Side-chain chemistry at a nanobody interface with a LysR family regulator

A surface that mixes charged and nonpolar groups sets a binder two tasks at once. It must cover hydrocarbon side chains closely, and it must replace the water it strips from polar groups with suitable partners. The site considered here, on a LysR family transcriptional regulator from Klebsiella pneumoniae, is such a surface, with acids, amides and aliphatic residues on helices beside a stretch of loop and strand. All structures below are models, and every gain, loss or absence of change is estimated by computation rather than measured.

The target sequence is: MQMNLFENIKIFIEIVDAGSFAQAAENLQIHRPAVTKALQQLEQESGVRLLQRTTRRLYLTPEGEEFLSSQQTVALPGRRTAGVVRAGPADPRSAAR

The starting binder, a nanobody of 125 residues, is: QVQLVESGGGSVQAGGSLRLSCAASGKTFSILAMGWFRQAPGKEREGVAALGTLTGRTYYADSVKGRFTVSLDNAKNTVYLQMNSLKPEDTALYYCAAYARIRNLGDLPPDADYWGQGTQVTVSA

Computed backbone of the complex, before any changes:
Amino acid sequence: MQMNLFENIKIFIEIVDAGSFAQAAENLQIHRPAVTKALQQLEQESGVRLLQRTTRRLYLTPEGEEFLSSQQTVALPGRRTAGVVRAGPADPRSAAR
Amino acid sequence: QVQLVESGGGSVQAGGSLRLSCAASGKTFSILAMGWFRQAPGKEREGVAALGTLTGRTYYADSVKGRFTVSLDNAKNTVYLQMNSLKPEDTALYYCAAYARIRNLGDLPPDADYWGQGTQVTVSA
């Protein structure tokens, strides 16, 4: 359970960062349906919508913004920041990689 | 309400290196990505590199792949562009850009939300 949840969070972060499902799939070297499924599973488990699409744009919902902020210290080893960036290093393990 | 200030431009001979810096200030918590664009005299502004701030993923124009490296210092809210093996064709005014909305960074999209004033890079033969 925790492995699947952790992986789905990593995929969600990649979608947001890359700006598209297709680019996220390419970056992670997985098929697009797996990216879509990961987001659907994460939203189902959390009970909220994390992303929303309009005709041309992908948006974080308010719940998605909150979820992303609370996950930065867990999902990205070595990155421990307020918000989406690291506030300061105590041990910069593999943050550079 | 984000301000971007570039520095590090200058003149260098072909084959040389330069490192550009772009310091972000203001509401930097809203920045999802940062990037570099350039405009040579008589040409359209073009994307050079971009970096997603959440994963650190980087994206490059084909013309600079293998020669330029974009990186981020989160503690200083500063993005860098390390330019190696510089060519006369790299001569341009280089602009820092920041994205506060989700964009497909693989396209090096020109609709960034914030822009710096630019720093000149001149590469002589």

Residues are numbered sequentially along each chain, without an antibody numbering scheme. In the starting model, the binder's CDR2 loop gathers around target D17, which forms hydrogen bonds with the backbone of T53, L54 and T55 and with the T55 side chain. Binder R57 makes a salt bridge to target E14, and binder Y59 meets target Q23 and N27. In CDR3, I102 lies against target V16, G19, L58 and Y59, the L105 backbone bonds to that of target A18, and D111 pairs with target R57. Each mutant is made from the best design so far and compared with it, and all edits are in the binder.

The first mutant, I102K in CDR3, is predicted to be severely damaging. The isoleucine covers a largely nonpolar patch formed by target V16, G19, L58 and Y59, whereas with lysine the binder cannot be placed reliably. A likely reason is that the ammonium group must shed water to enter this patch and finds no acid there in compensation. The edit is discarded.

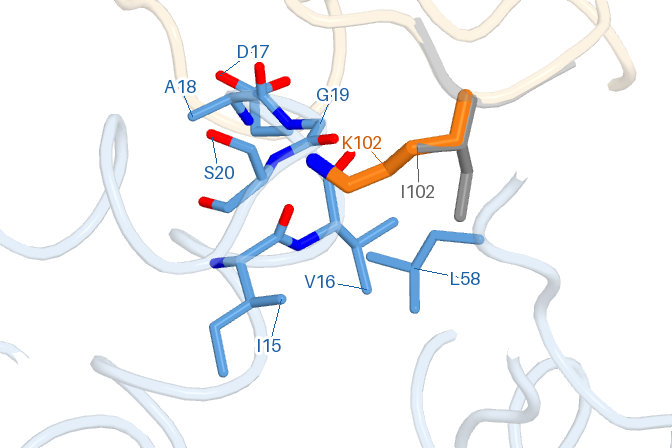
I102K is laid onto the earlier design's pose near target V16, G19 and L58, with the old side chain in gray, the new one in orange and target residues in blue. Here and below, any dashes link polar atoms that lie close in one sampled model; the description keeps to bonds found in a majority of the models.

Combining F29L in CDR1 with L54K in CDR2 gives a mutant that comes out behind in the prediction. Binder L54 contacts target V16, D17, L68 and Q72, but K54 rests only against target I13 and loses the backbone hydrogen bond to D17. Position 29 trades a glancing contact with target V84 for one with Q72. Binder L32 gains target V16 and L60, while the bond from binder T53 to target D17, that from binder R57 to the target N27 backbone, and the contact of binder Y59 with target Q23 all disappear. These losses suggest that the lysine unsettles CDR2, although the two edits cannot be judged separately. Neither is kept.

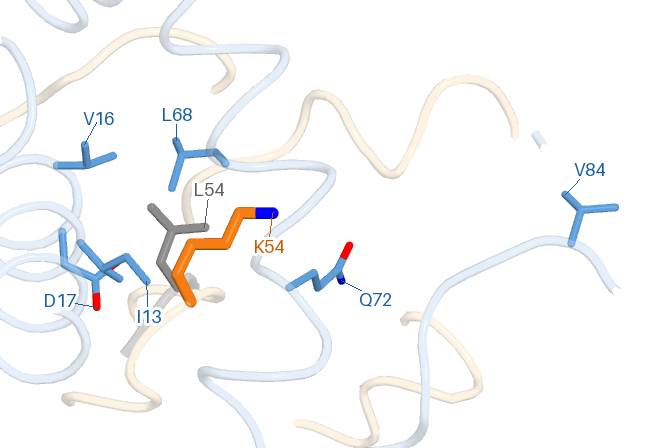
The L54K edit is shown with target I13, V16, D17, L68, Q72 and V84.

The CDR2 pair G52Q and Y59R is computed to be strongly unfavorable. Beforehand, binder G52 just grazes target D17, and binder Y59 lies against target Q23 while hydrogen bonding to N27. Afterwards no dependable complex emerges. Glutamine may crowd the loop, arginine may be a poor substitute for the flat phenol ring, or both may apply. The starting design stays in place.

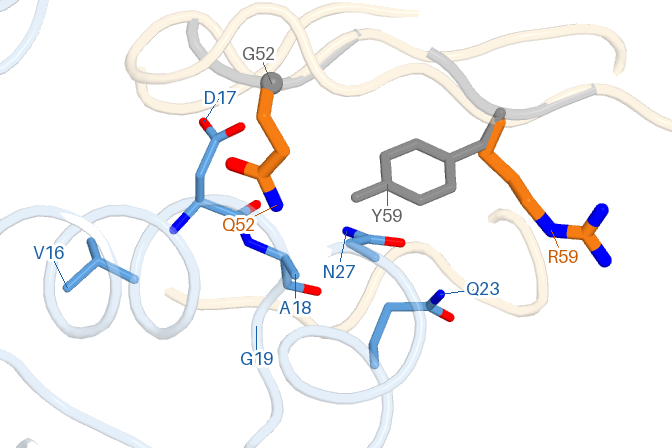
G52Q and Y59R are overlaid on the earlier design's pose beside target D17, Q23 and N27.

Y59A, a single edit in CDR2, is expected to hurt badly. Alanine has neither the ring that covers target Q23 nor the hydroxyl that bonds to target N27, and the model no longer settles on a trustworthy arrangement. The tyrosine therefore appears to be an anchor, though this mutant cannot say whether ring or hydroxyl matters more. It is retained.

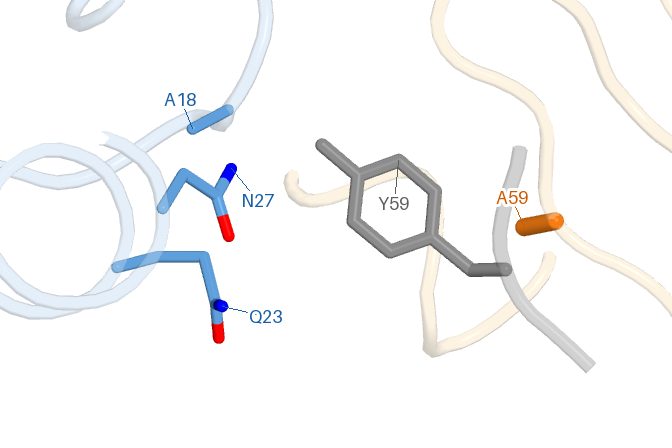
The Y59A edit is shown with target A18, Q23 and N27.

G56T, also in CDR2, is predicted to be tolerated, with essentially no change. The glycine only skims target D17 and R79, and the threonine keeps a faint contact with D17 as the binder shifts position. The loop seems able to accommodate a small polar side chain without profiting from it, and the edit is not adopted.

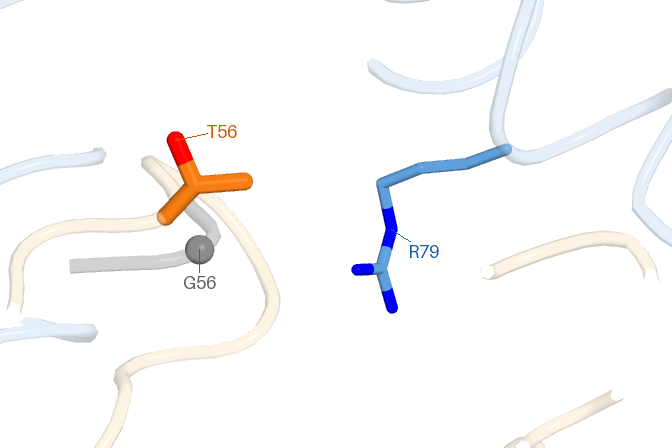
The G56T edit is shown near target R79.

In CDR1, F29Y comes out behind in the prediction. The phenylalanine makes only marginal contact with target V84, and the tyrosine has no persistent contact at all. So small a difference at the interface does not readily explain the result. The starting sequence remains the best design so far.

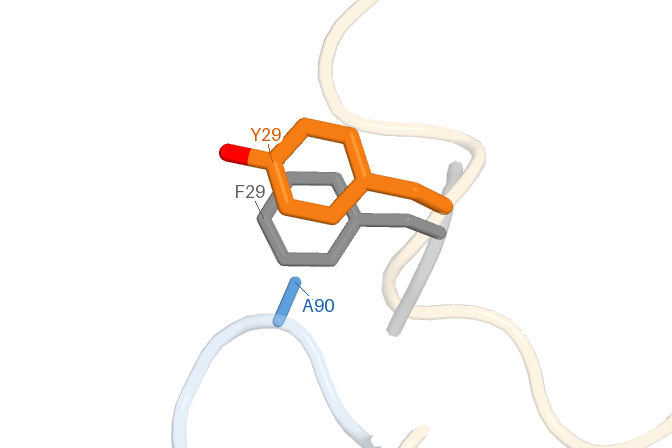
The F29Y edit is shown near target A90.

I31K, in the same loop, is computed to be favorable. The isoleucine has no lasting contact with the target, and the lysine merely brushes target Q72. A charged, flexible side chain may suit this peripheral position better than an aliphatic one left uncovered, but the contacts offer little evidence on the cause. This mutant becomes the best design so far.

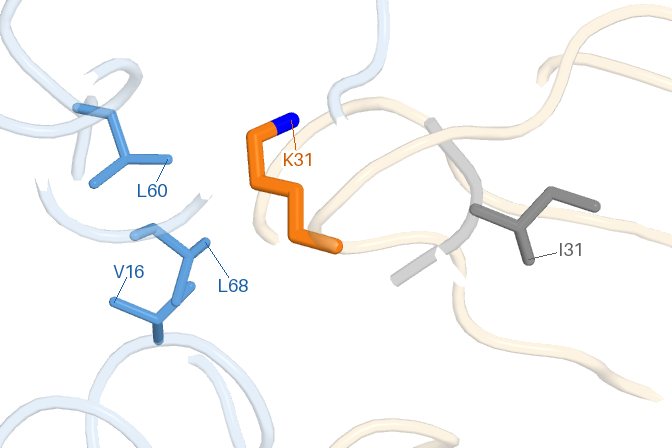
I31K is shown near target V16, L60 and L68, with the old binder laid onto the new pose.

Adding M34F at the end of CDR1 is predicted to be advantageous. Neither side chain engages the target consistently, yet the binder takes up a different position. Since this residue usually points into the core of a nanobody, phenylalanine may alter how the loops are supported, an inference the contacts cannot confirm. F34 is carried forward with K31.

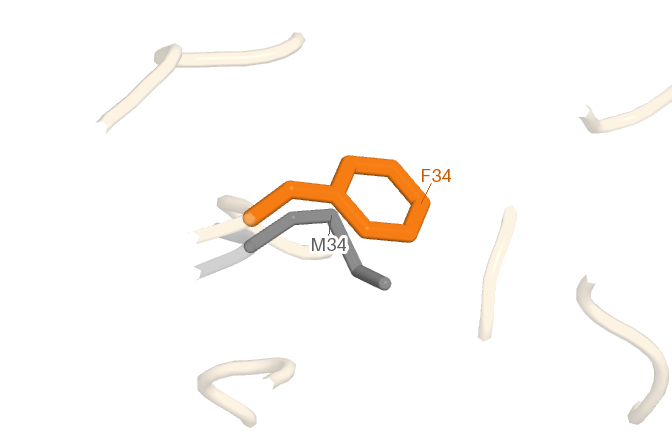
The M34F edit is shown with no target residue close enough to be drawn.

Y99K, near the start of CDR3, falls far behind in the prediction. The tyrosine has no regular partner on the target, but replacing it leaves the complex without a credible placement. No lost target contact accounts for this. The ring may help hold CDR3 in shape, in which case a residue away from the interface can matter as much as one within it. The edit is dropped.

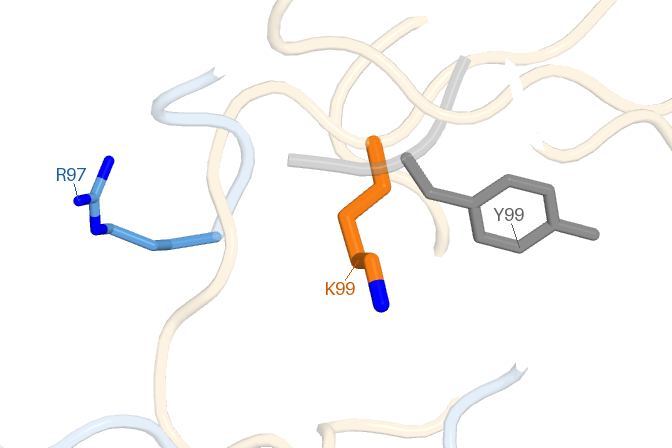
Y99K is laid onto the earlier design's pose near target R97.

Together, F29S in CDR1 and G106A in CDR3 are expected to help. Position 29 stays clear of the target both before and after. Binder G106 scarcely reaches target Q23, whereas A106 sits against it, and the binder's placement shifts. The added methyl group offers a plausible explanation, since it supplies contact surface and restricts a flexible backbone. The serine could also contribute indirectly, so the gain belongs to the pair. Both edits join K31 and F34 in the best design so far.

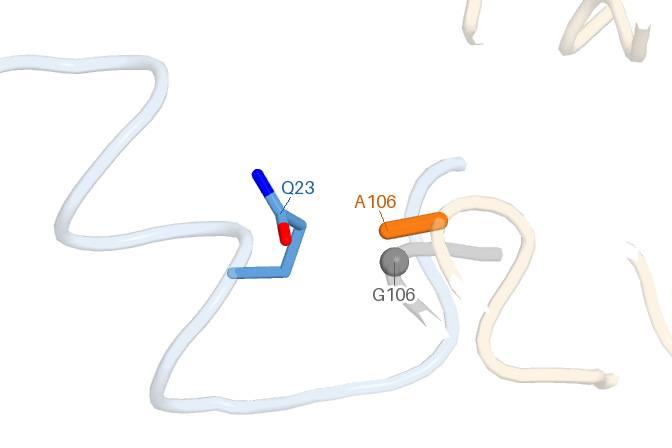
The G106A edit is shown beside target Q23.

The CDR3 edit N104S comes out level in the prediction. Asparagine rests against target S20, while the shorter serine makes light contacts with target A18, G19 and S20 in a shifted pose. Either small polar residue appears adequate beside this target loop. With nothing gained, N104 stays.

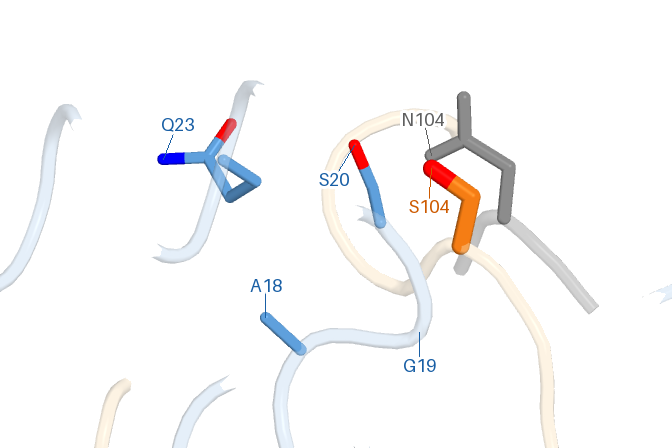
The N104S edit is shown with target A18, G19, S20 and Q23.

I102R in CDR3 is computed to be unfavorable. In the best design so far, the isoleucine reaches target L60 as well as V16, G19, L58 and Y59, and arginine retains only V16. Elsewhere, binder L54 loses its contact with target I13, and binder R57 no longer lies closely against target E14. As with lysine, a long charged side chain seems poorly matched to the nonpolar patch, and here the disturbance extends to CDR2. The edit is set aside.

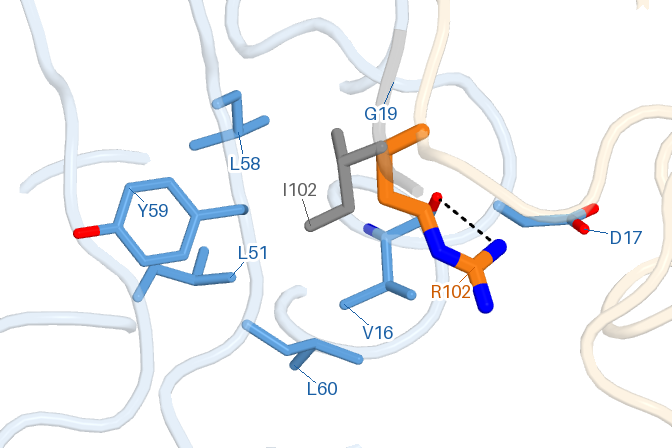
The I102R edit is shown with target V16, G19, L58, Y59 and L60.

The CDR2 mutant G56I is predicted to be highly damaging. Glycine and isoleucine both make only slight contact with target D17, so the contacts leave the loss unexplained. Threonine, which also branches at the beta carbon, is tolerated here, suggesting that the difficulty lies in the greater bulk or hydrophobicity of isoleucine. Glycine is kept.

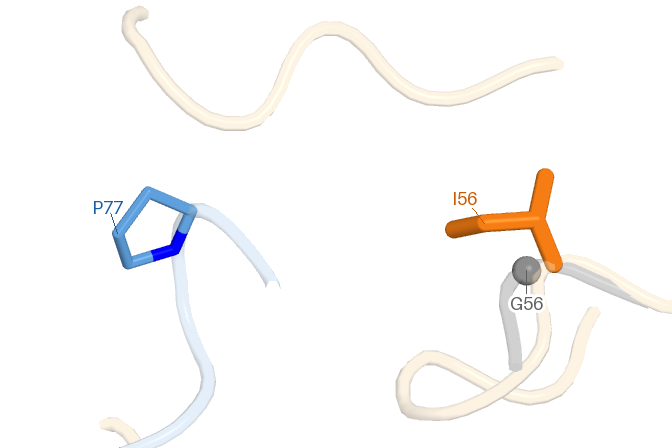
The G56I edit is shown near target P77.

I102Y in CDR3 is expected to hurt considerably. Tyrosine keeps the contacts with target V16 and L60 but gives up G19, L58 and Y59, and the binder moves. Its long, rigid ring probably cannot follow the surface that the compact, branched isoleucine fits. The best design so far is unchanged.

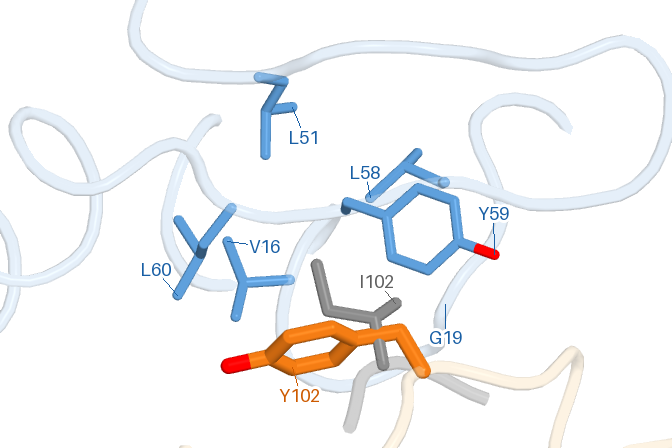
The I102Y edit is shown with target V16, G19, L51, L58, Y59 and L60.

For G52L in CDR2, the computed effect is strongly unfavorable. The glycine lies just within reach of target D17, and with leucine no convincing complex forms. This edit is made alone, and it agrees with the earlier mutant containing G52Q. There may be too little room for a large side chain where the loop closes around D17. It is not carried forward.

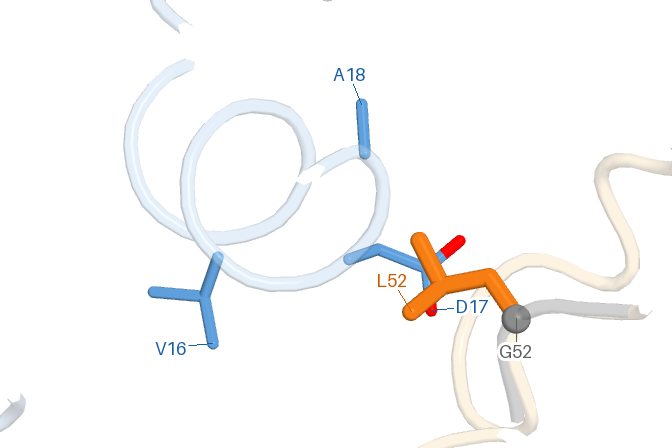
G52L is overlaid on the earlier design's pose beside target V16, D17 and A18.

I102F in CDR3 comes out far behind in the prediction. In an altered pose, phenylalanine contacts target I13, V16, L60 and L68, leaving G19, L58 and Y59. Its new partners are all nonpolar, so hydrophobicity alone appears insufficient. Taken with lysine, arginine and tyrosine, the result suggests that this position depends on compact shape as well as nonpolar character. Isoleucine remains.

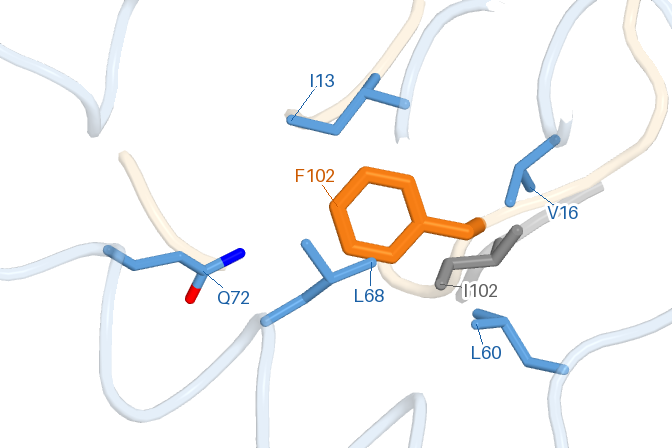
I102F is shown with target I13, V16, L60, L68 and Q72, with the old binder laid onto the new pose.

The best design overall carries F29S, I31K, M34F and G106A. It comes out far ahead of the starting design in the prediction, and its interface is modelled with confidence.

Its sequence is: QVQLVESGGGSVQAGGSLRLSCAASGKTSSKLAFGWFRQAPGKEREGVAALGTLTGRTYYADSVKGRFTVSLDNAKNTVYLQMNSLKPEDTALYYCAAYARIRNLADLPPDADYWGQGTQVTVSA

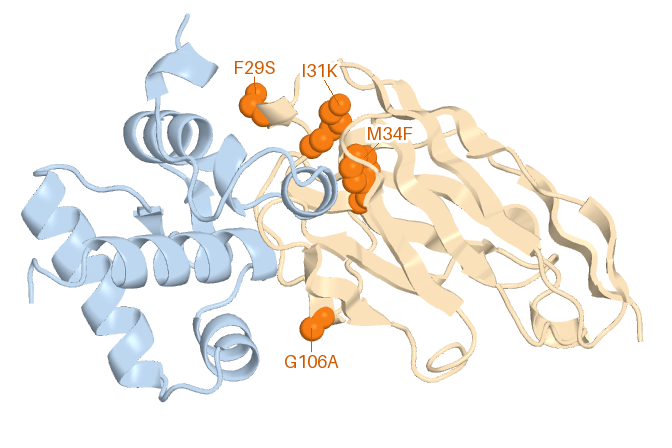
The whole final complex is shown with the target in pale blue, the binder in pale orange and the side chains that differ from the start as orange spheres.

For this target, the predictions favor an interface carried by CDR2 and CDR3. Target D17 is served by the backbone of binder residues 53 to 55 and the T55 hydroxyl, with nonpolar L54 covering target I13, V16 and L68. Binder Y59 supplies a ring for target Q23 and a hydrogen bond for N27, and binder 102 is best as a compact, branched aliphatic residue against target V16, G19, L58, Y59 and L60. The salt bridges from binder R57 to target E14 and from binder D111 to target R57 persist, as does the backbone bond from binder L105 to target A18, although none of these binder residues is edited. The same holds for the potentially repulsive approach of binder R103 to target R57.

Around this core, the predictions favor glycine at binder 52, glycine or threonine at 56, a small polar residue at 104 and tyrosine at 99. The computed gains come from the margins and beyond, through K31, F34 and the pairing of S29 with A106. The changes to avoid, on the same evidence, are positive charge or an aromatic ring at 102, bulk at 52, isoleucine at 56, loss of the tyrosine at binder 59, lysine at 99, tyrosine at 29 and, less certainly, lysine at 54.